# Side-chain swaps in a minibinder against an archease domain-containing protein

The target is an archease domain-containing protein from the Patescibacteria group.

Target sequence: MPYKINEHIADIRIAARGRNLEQLFTDAFLGMMYILKPVQKFLPEKIEREISLEAIDTTALLVDFLNETLSLANANKEFYTHVIFYKIQPTSLRAKLFGVSTESFHRDIKDVTYHEAEVKQTEDGAWETVIVFPR

Starting binder: MSKEEKFSKLLIENAVLYAALQAFNSELREKYIEKVAEYFKKNYKEYWEKVKKSGKSIEEVAEEVLEKIVEEVLNQ

Every structure and binding outcome described here comes from computation, not from experiment.

## Trial 1: A20S/E59D

A20S/E59D is predicted to leave binding about the same, so the starting design remains the current lead. In the binder's first helix, serine 20 rests against target T81 just as alanine does. In its third helix, the shorter acid at position 59 touches target L43 instead of F42. Both swaps are conservative and appear tolerated together.

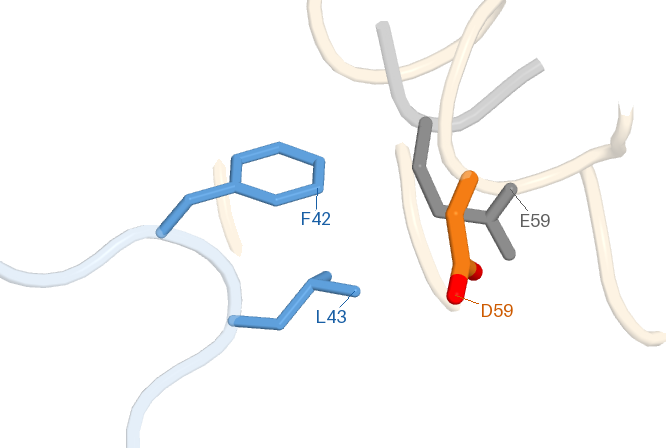
Binder swap E59D near target F42 and L43, with the old side chain gray, the new one orange and target residues blue. These views use one predicted model apiece and draw its polar contacts as dashes; only those that persist from model to model count as bonds in the text.

## Trial 2: N14I/A20E

The N14I/A20E variant is expected to be a much weaker binder. In the current lead, binder N14 meets target F42 and binder A20 meets target T81, but the variant cannot be placed reliably. A charged glutamate may fit poorly where alanine and serine both sit, though the isoleucine could also be responsible.

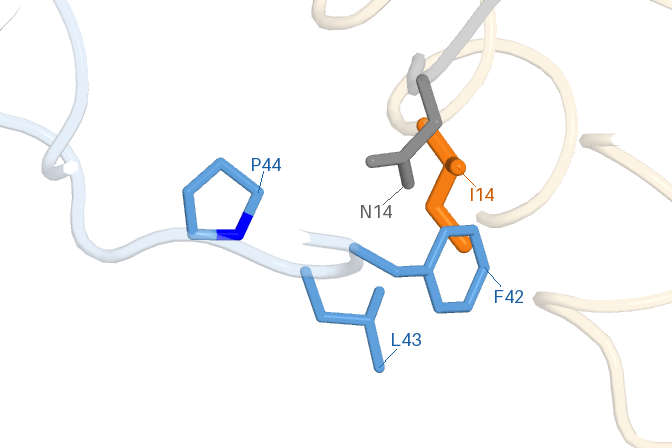
N14I overlaid on the earlier pose, with target F42, L43 and P44.

## Trial 3: F24W/R29Q

F24W/R29Q is predicted to improve binding greatly and becomes the current lead. In the loop after the binder's first helix, F24 lies against target Y3 and Y34 and shares a backbone hydrogen bond with target G31. Tryptophan preserves all this and adds a hydrogen bond from its backbone to target Y3.

In the binder's second helix, Q29 keeps arginine's contact with target L30 and its hydrogen bond to the backbone of target T81, but leaves target H82. The broader ring may seat the loop better, while glutamine supplies a hydrogen bond without a charge. Either could account for the gain.

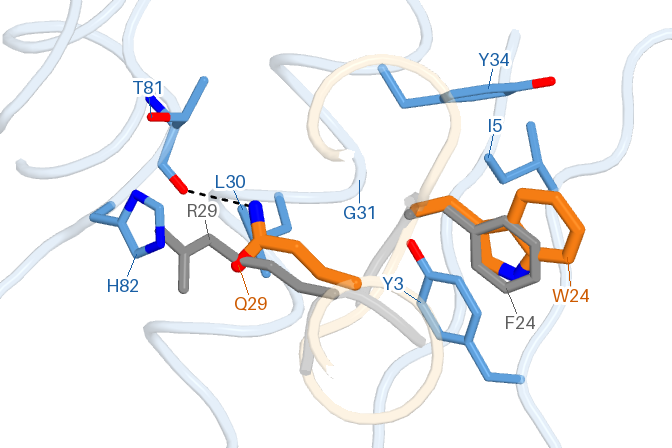
F24W/R29Q among target Y3, L30, G31, Y34, T81 and H82.

## Trial 4: N25I/E27K

N25I/E27K is predicted to impair binding severely. Binder N25, in the loop, touches target Y3 and D27, whereas binder E27 has no consistent partner. The variant's position on the target is uncertain. Asparagine adopts backbone shapes that branched isoleucine disfavors, so the loop may be distorted, although the charge reversal could matter too.

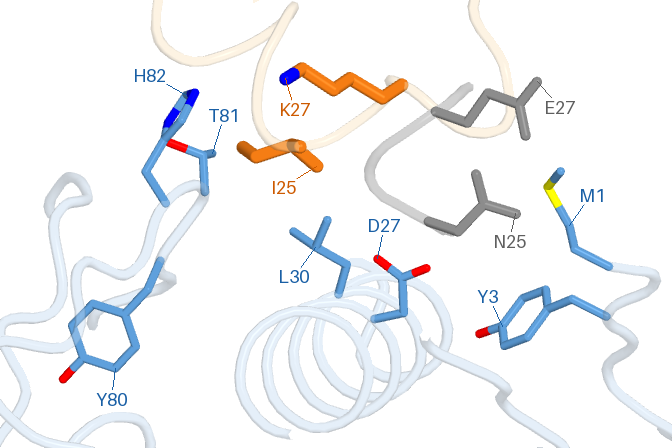
N25I/E27K superimposed on the earlier pose, with target residues including Y3, D27 and L30.

## Trial 5: N14V/Y32L

With N14V/Y32L, the design is expected to be a weaker binder. In the current lead, binder N14 touches target F42 and hydrogen-bonds to the backbone of target L43. Valine retains the F42 contact but has no polar group for that bond, a plausible cost. Binder position 32 has no lasting contact before or after, so any effect there is probably indirect.

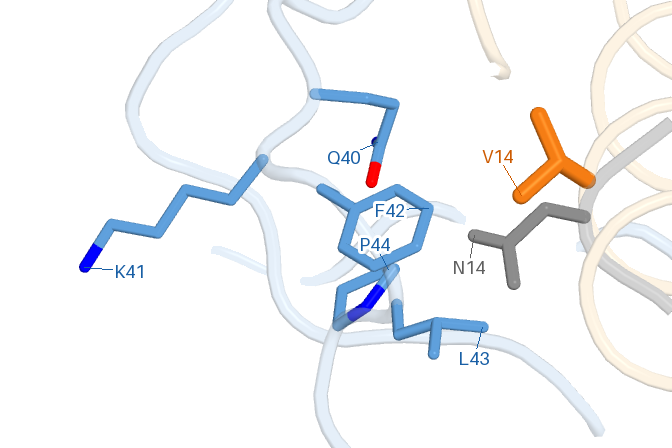
N14V beside the target stretch from Q40 to P44.

## Trial 6: S26Y/E27M

A large loss of binding is predicted for S26Y/E27M. Binder S26, at the start of the second helix, hydrogen-bonds to target D27 through both backbone and side chain, while binder E27 makes no regular contact. No dependable complex emerges. Tyrosine may be too bulky for this close approach, but its effect is not isolated.

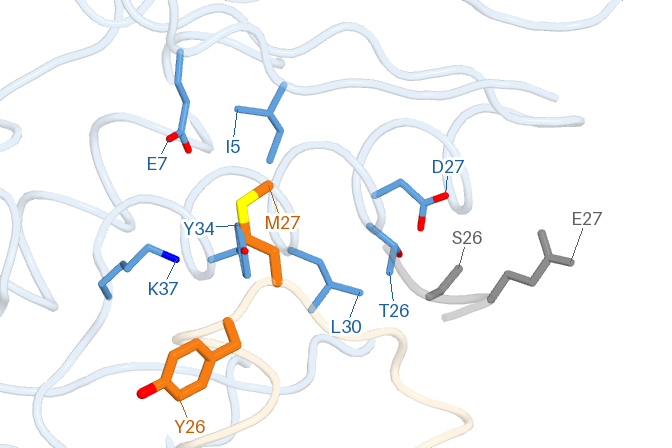
S26Y/E27M laid over the earlier pose, with target residues including T26, D27 and L30.

## Trial 7: W24K/S26V

W24K/S26V is expected to give a far weaker binder. Binder K24 still reaches target Y34 but loses tryptophan's interactions with target Y3 and G31. Binder V26 touches target T26 and L30 and keeps the backbone bond to target D27, yet lacks serine's side-chain bond. The new contacts apparently cannot make up for the lost ring and hydrogen bonds.

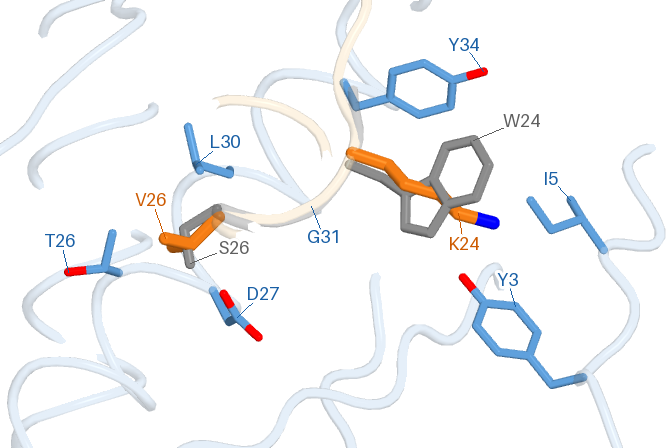
W24K/S26V with target Y3, T26, D27, L30, G31 and Y34.

## Trial 8: E13G/N14M

E13G/N14M is predicted to impair binding sharply. Beforehand, binder E13 only grazes target K46, and binder N14 engages target F42 and L43. Afterward, the contacts cannot be assigned reliably. Glycine may destabilize the first helix, and methionine cannot reproduce asparagine's hydrogen bonding.

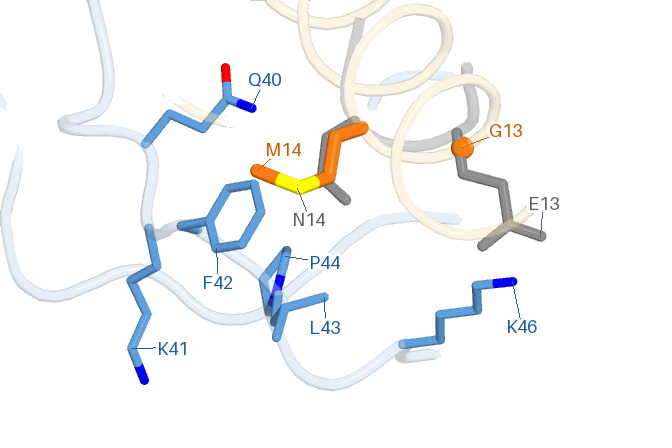
E13G/N14M on the earlier pose, with target F42, L43, P44 and K46.

## Trial 9: Q29K/I33S

Q29K/I33S yields what is expected to be a much weaker binder. In the current lead, binder Q29 contacts target L30 and T81, and binder I33 brushes target H82. The variant has no trustworthy placement. Since arginine at 29 supports a complex in the starting design, positive charge alone is an incomplete explanation. Losing isoleucine might also loosen the binder's own packing.

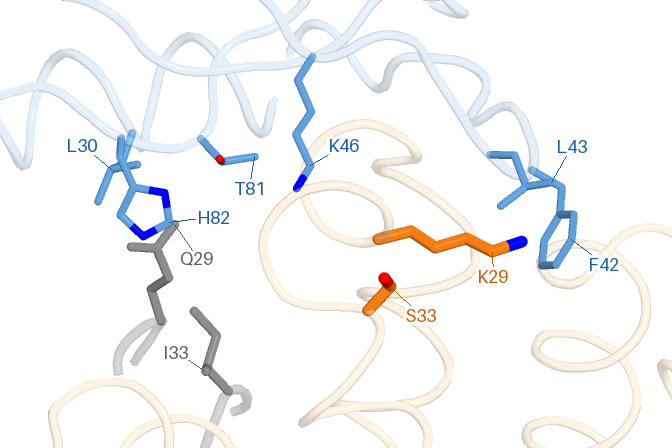
Q29K/I33S overlaid on the earlier pose, with target L30, T81 and H82.

## Trial 10: N25R/A62K

Predicted binding falls steeply with N25R/A62K. The swaps replace binder N25, next to target Y3 and D27, and binder A62, in the third helix against target F42. Both introduce long, positive side chains that may crowd the interface, but the modelled complex is too uncertain to show this.

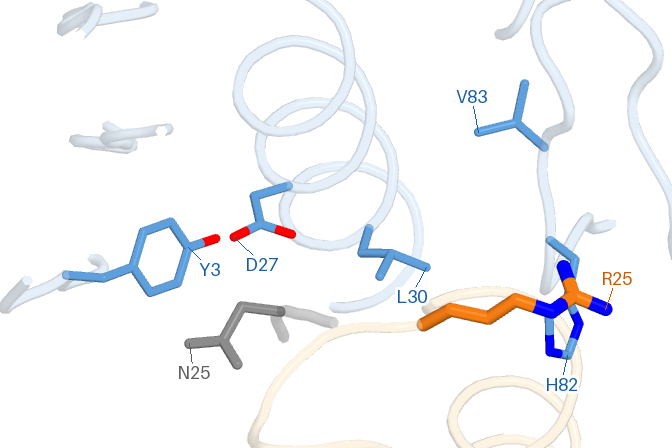
N25R set onto the earlier pose, with target residues including Y3 and D27.

## Trial 11: L17V/Q29S

L17V/Q29S is predicted to impair binding greatly. From the first helix, binder L17 spans target Q40, P44, F79 and V100, a largely hydrophobic patch, while binder Q29 bonds to the backbone of target T81. Both replacements are shorter and may fail to reach their partners, though no reliable arrangement is found for the variant.

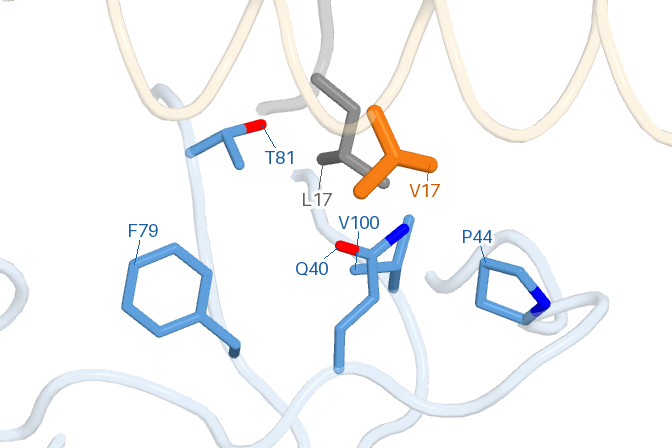
L17V with target Q40, P44, F79, T81 and V100.

## Trial 12: Q29H/I33S

The Q29H/I33S design is expected to be a far weaker binder. Its new contacts are unresolved. Histidine's rigid ring may not reproduce the bond from binder Q29 to target T81. However, trial 9 also contains I33S, so that swap could underlie both losses despite isoleucine's marginal contact with target H82.

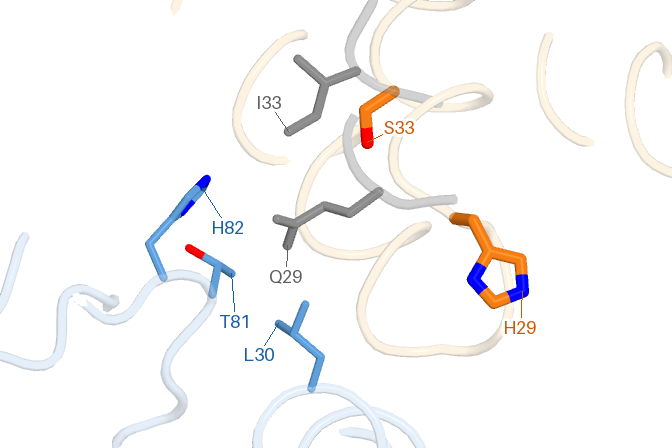
Q29H/I33S superimposed on the earlier pose, with target L30, T81 and H82.

## Trial 13: E27Q/Q29A

E27Q/Q29A is predicted to impair binding heavily. No convincing complex results. Binder E27 has no stable target partner, so suspicion falls on alanine 29, which lacks glutamine's reach toward target L30 and its amide for bonding to target T81. Still, every variant so far that alters binder E27 also fares badly.

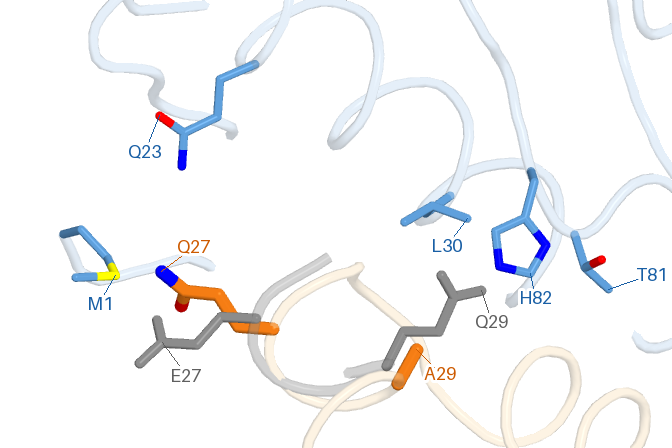
E27Q/Q29A on the earlier pose, with target residues including L30, T81 and H82.

## Trial 14: W24I/S26N

A much weaker binder is expected from W24I/S26N. The current lead sets W24 against target Y3 and Y34 and S26 against target D27, whereas the variant finds no well-defined position. Together with trial 7, this suggests that binder position 24 needs an aromatic ring, though both trials also change position 26.

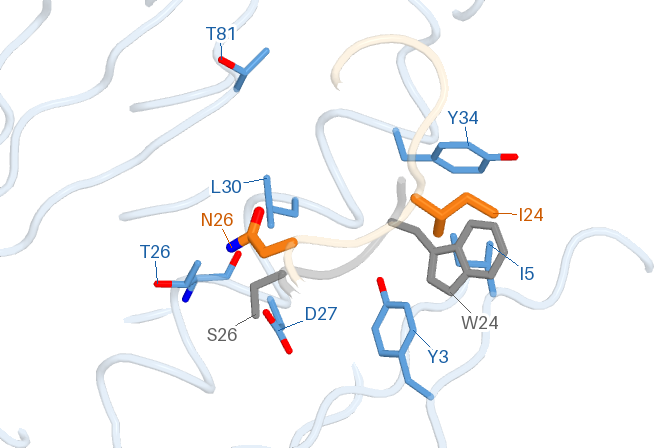
W24I/S26N laid over the earlier pose, with target Y3, T26, D27 and Y34.

## Trial 15: E59D/I69E

E59D/I69E is predicted to improve binding, and both swaps join the current lead. Binder position 59 moves from target F42 to L43, while position 69, also in the third helix, has no persistent contact in either form. Binder Y18, L21 and Q29 gain contacts with target F42, T81 and H82, respectively. Other interactions lapse, including the hydrogen bond from binder N14 to target L43.

E59D brings no gain alongside A20S in trial 1, so I69E or the changed background may matter. The contacts do not settle this.

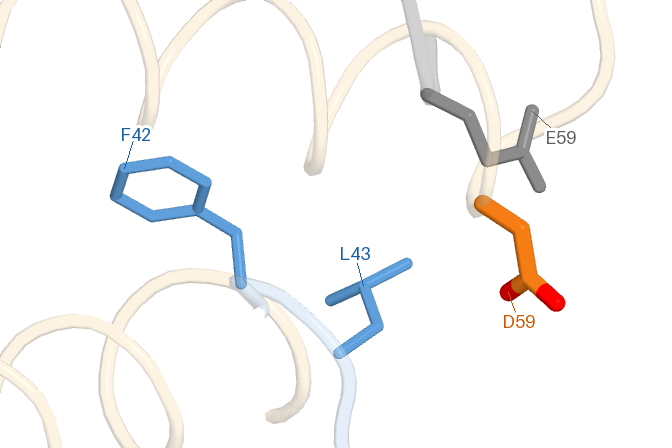
E59D beside target F42 and L43.

## Trial 16: S26Q/A37E

S26Q/A37E is expected to make a much weaker binder. Binder S26 hydrogen-bonds to target D27, and binder A37, in the second helix, has no sustained target contact. The variant cannot be positioned with confidence. Glutamine may disturb the bonding, or glutamate may unsettle the binder's fold.

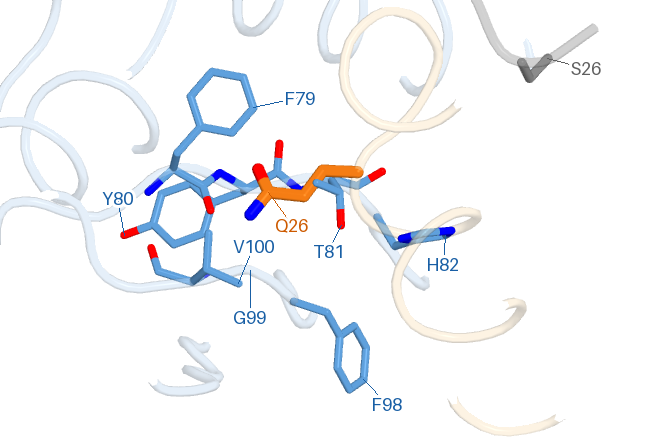
S26Q overlaid on the earlier pose, with target residues including F79, T81 and V100.

## Trial 17: L21M/S26Q

The L21M/S26Q variant is expected to be a stronger binder and becomes the current lead. In the binder's first helix, L21 touches target F79 and T81, whereas methionine reaches target P38, F79 and V100. Its flexible chain may fit this hydrophobic patch better.

Binder Q26 gives up serine's side-chain bond to target D27, retains the backbone bond and adds contact with target T26. Serine is therefore dispensable here, which points toward A37E as the trouble in trial 16, unless M21 compensates for a cost of glutamine.

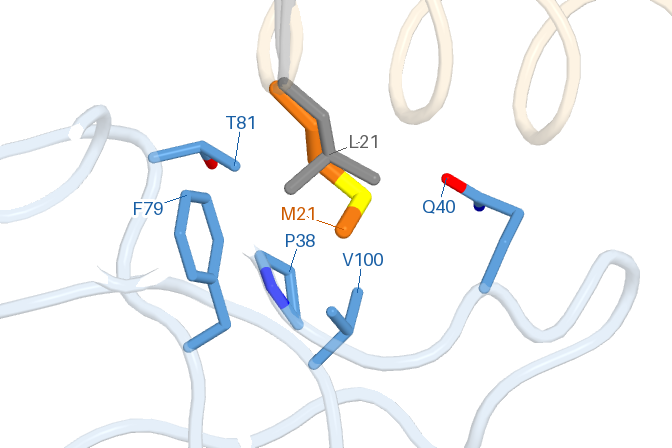
L21M among target P38, Q40, F79, T81 and V100.

## Trial 18: A23L/L66I

A23L/L66I is predicted to impair binding severely. Binder A23, in the loop, lightly contacts target L30 and Y34, and binder L66 leans on target F42 from the third helix. The variant's contacts remain uncertain. Leucine may overcrowd the loop, or isoleucine's different branching may spoil the fit against target F42.

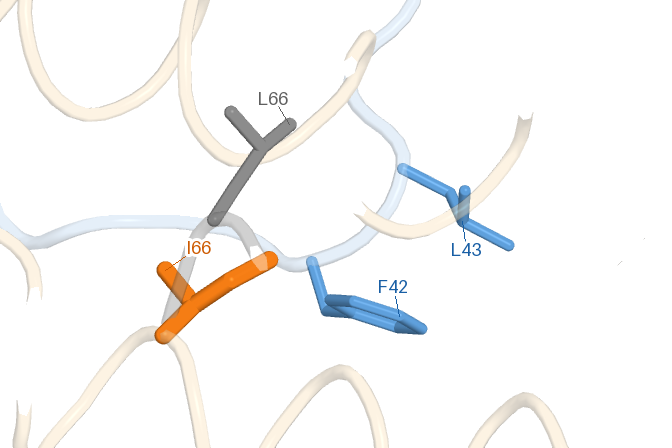
L66I with target F42 and L43.

## What this target wants from a binder

The best design overall comes from trial 17 and carries L21M/F24W/S26Q/R29Q/E59D/I69E. Its interface is confidently modelled, and it is expected to be a much stronger binder than the starting design.

Final binder: MSKEEKFSKLLIENAVLYAAMQAWNQELQEKYIEKVAEYFKKNYKEYWEKVKKSGKSIDEVAEEVLEKEVEEVLNQ

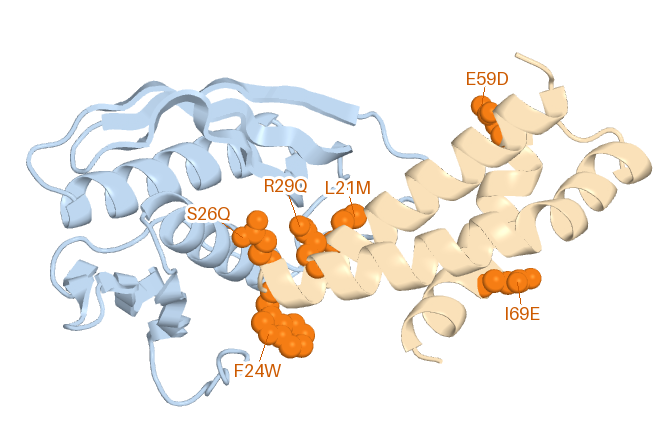
The final complex, with the target pale blue, the binder pale orange and side chains that differ from the start as orange spheres.

Because the swaps come in pairs, preferences at single positions are inferences. The predictions favor a large aromatic residue at binder position 24, where tryptophan finally lies against target P2 and Y34 with its backbone bonded to target G31. They favor glutamine at 29, touching target L30 and H82 and bonding to the backbone of target T81. At binder position 26, serine or glutamine can maintain the backbone bond to target D27.

Along the binder's first helix, the models favor hydrophobic side chains with enough reach: L17 against target K46 and V100, and M21 against target P38, F79 and V100. A small residue suits position 20, opposite target T81, and asparagine remains the best-supported choice at 14. Target F42 and L43 are enclosed by binder L10, N14 and Y18, together with D59, E63, L66, E67 and V70 from the third helix.

The predictions argue against removing the ring at binder position 24, shortening L17 or Q29, putting hydrophobic residues at 14, or adding much bulk at 20, 23, 25 or 62. Swaps with little direct target contact, such as E13G, I33S, A37E and those at binder E27, also deserve caution, since each appears only in designs with large predicted losses.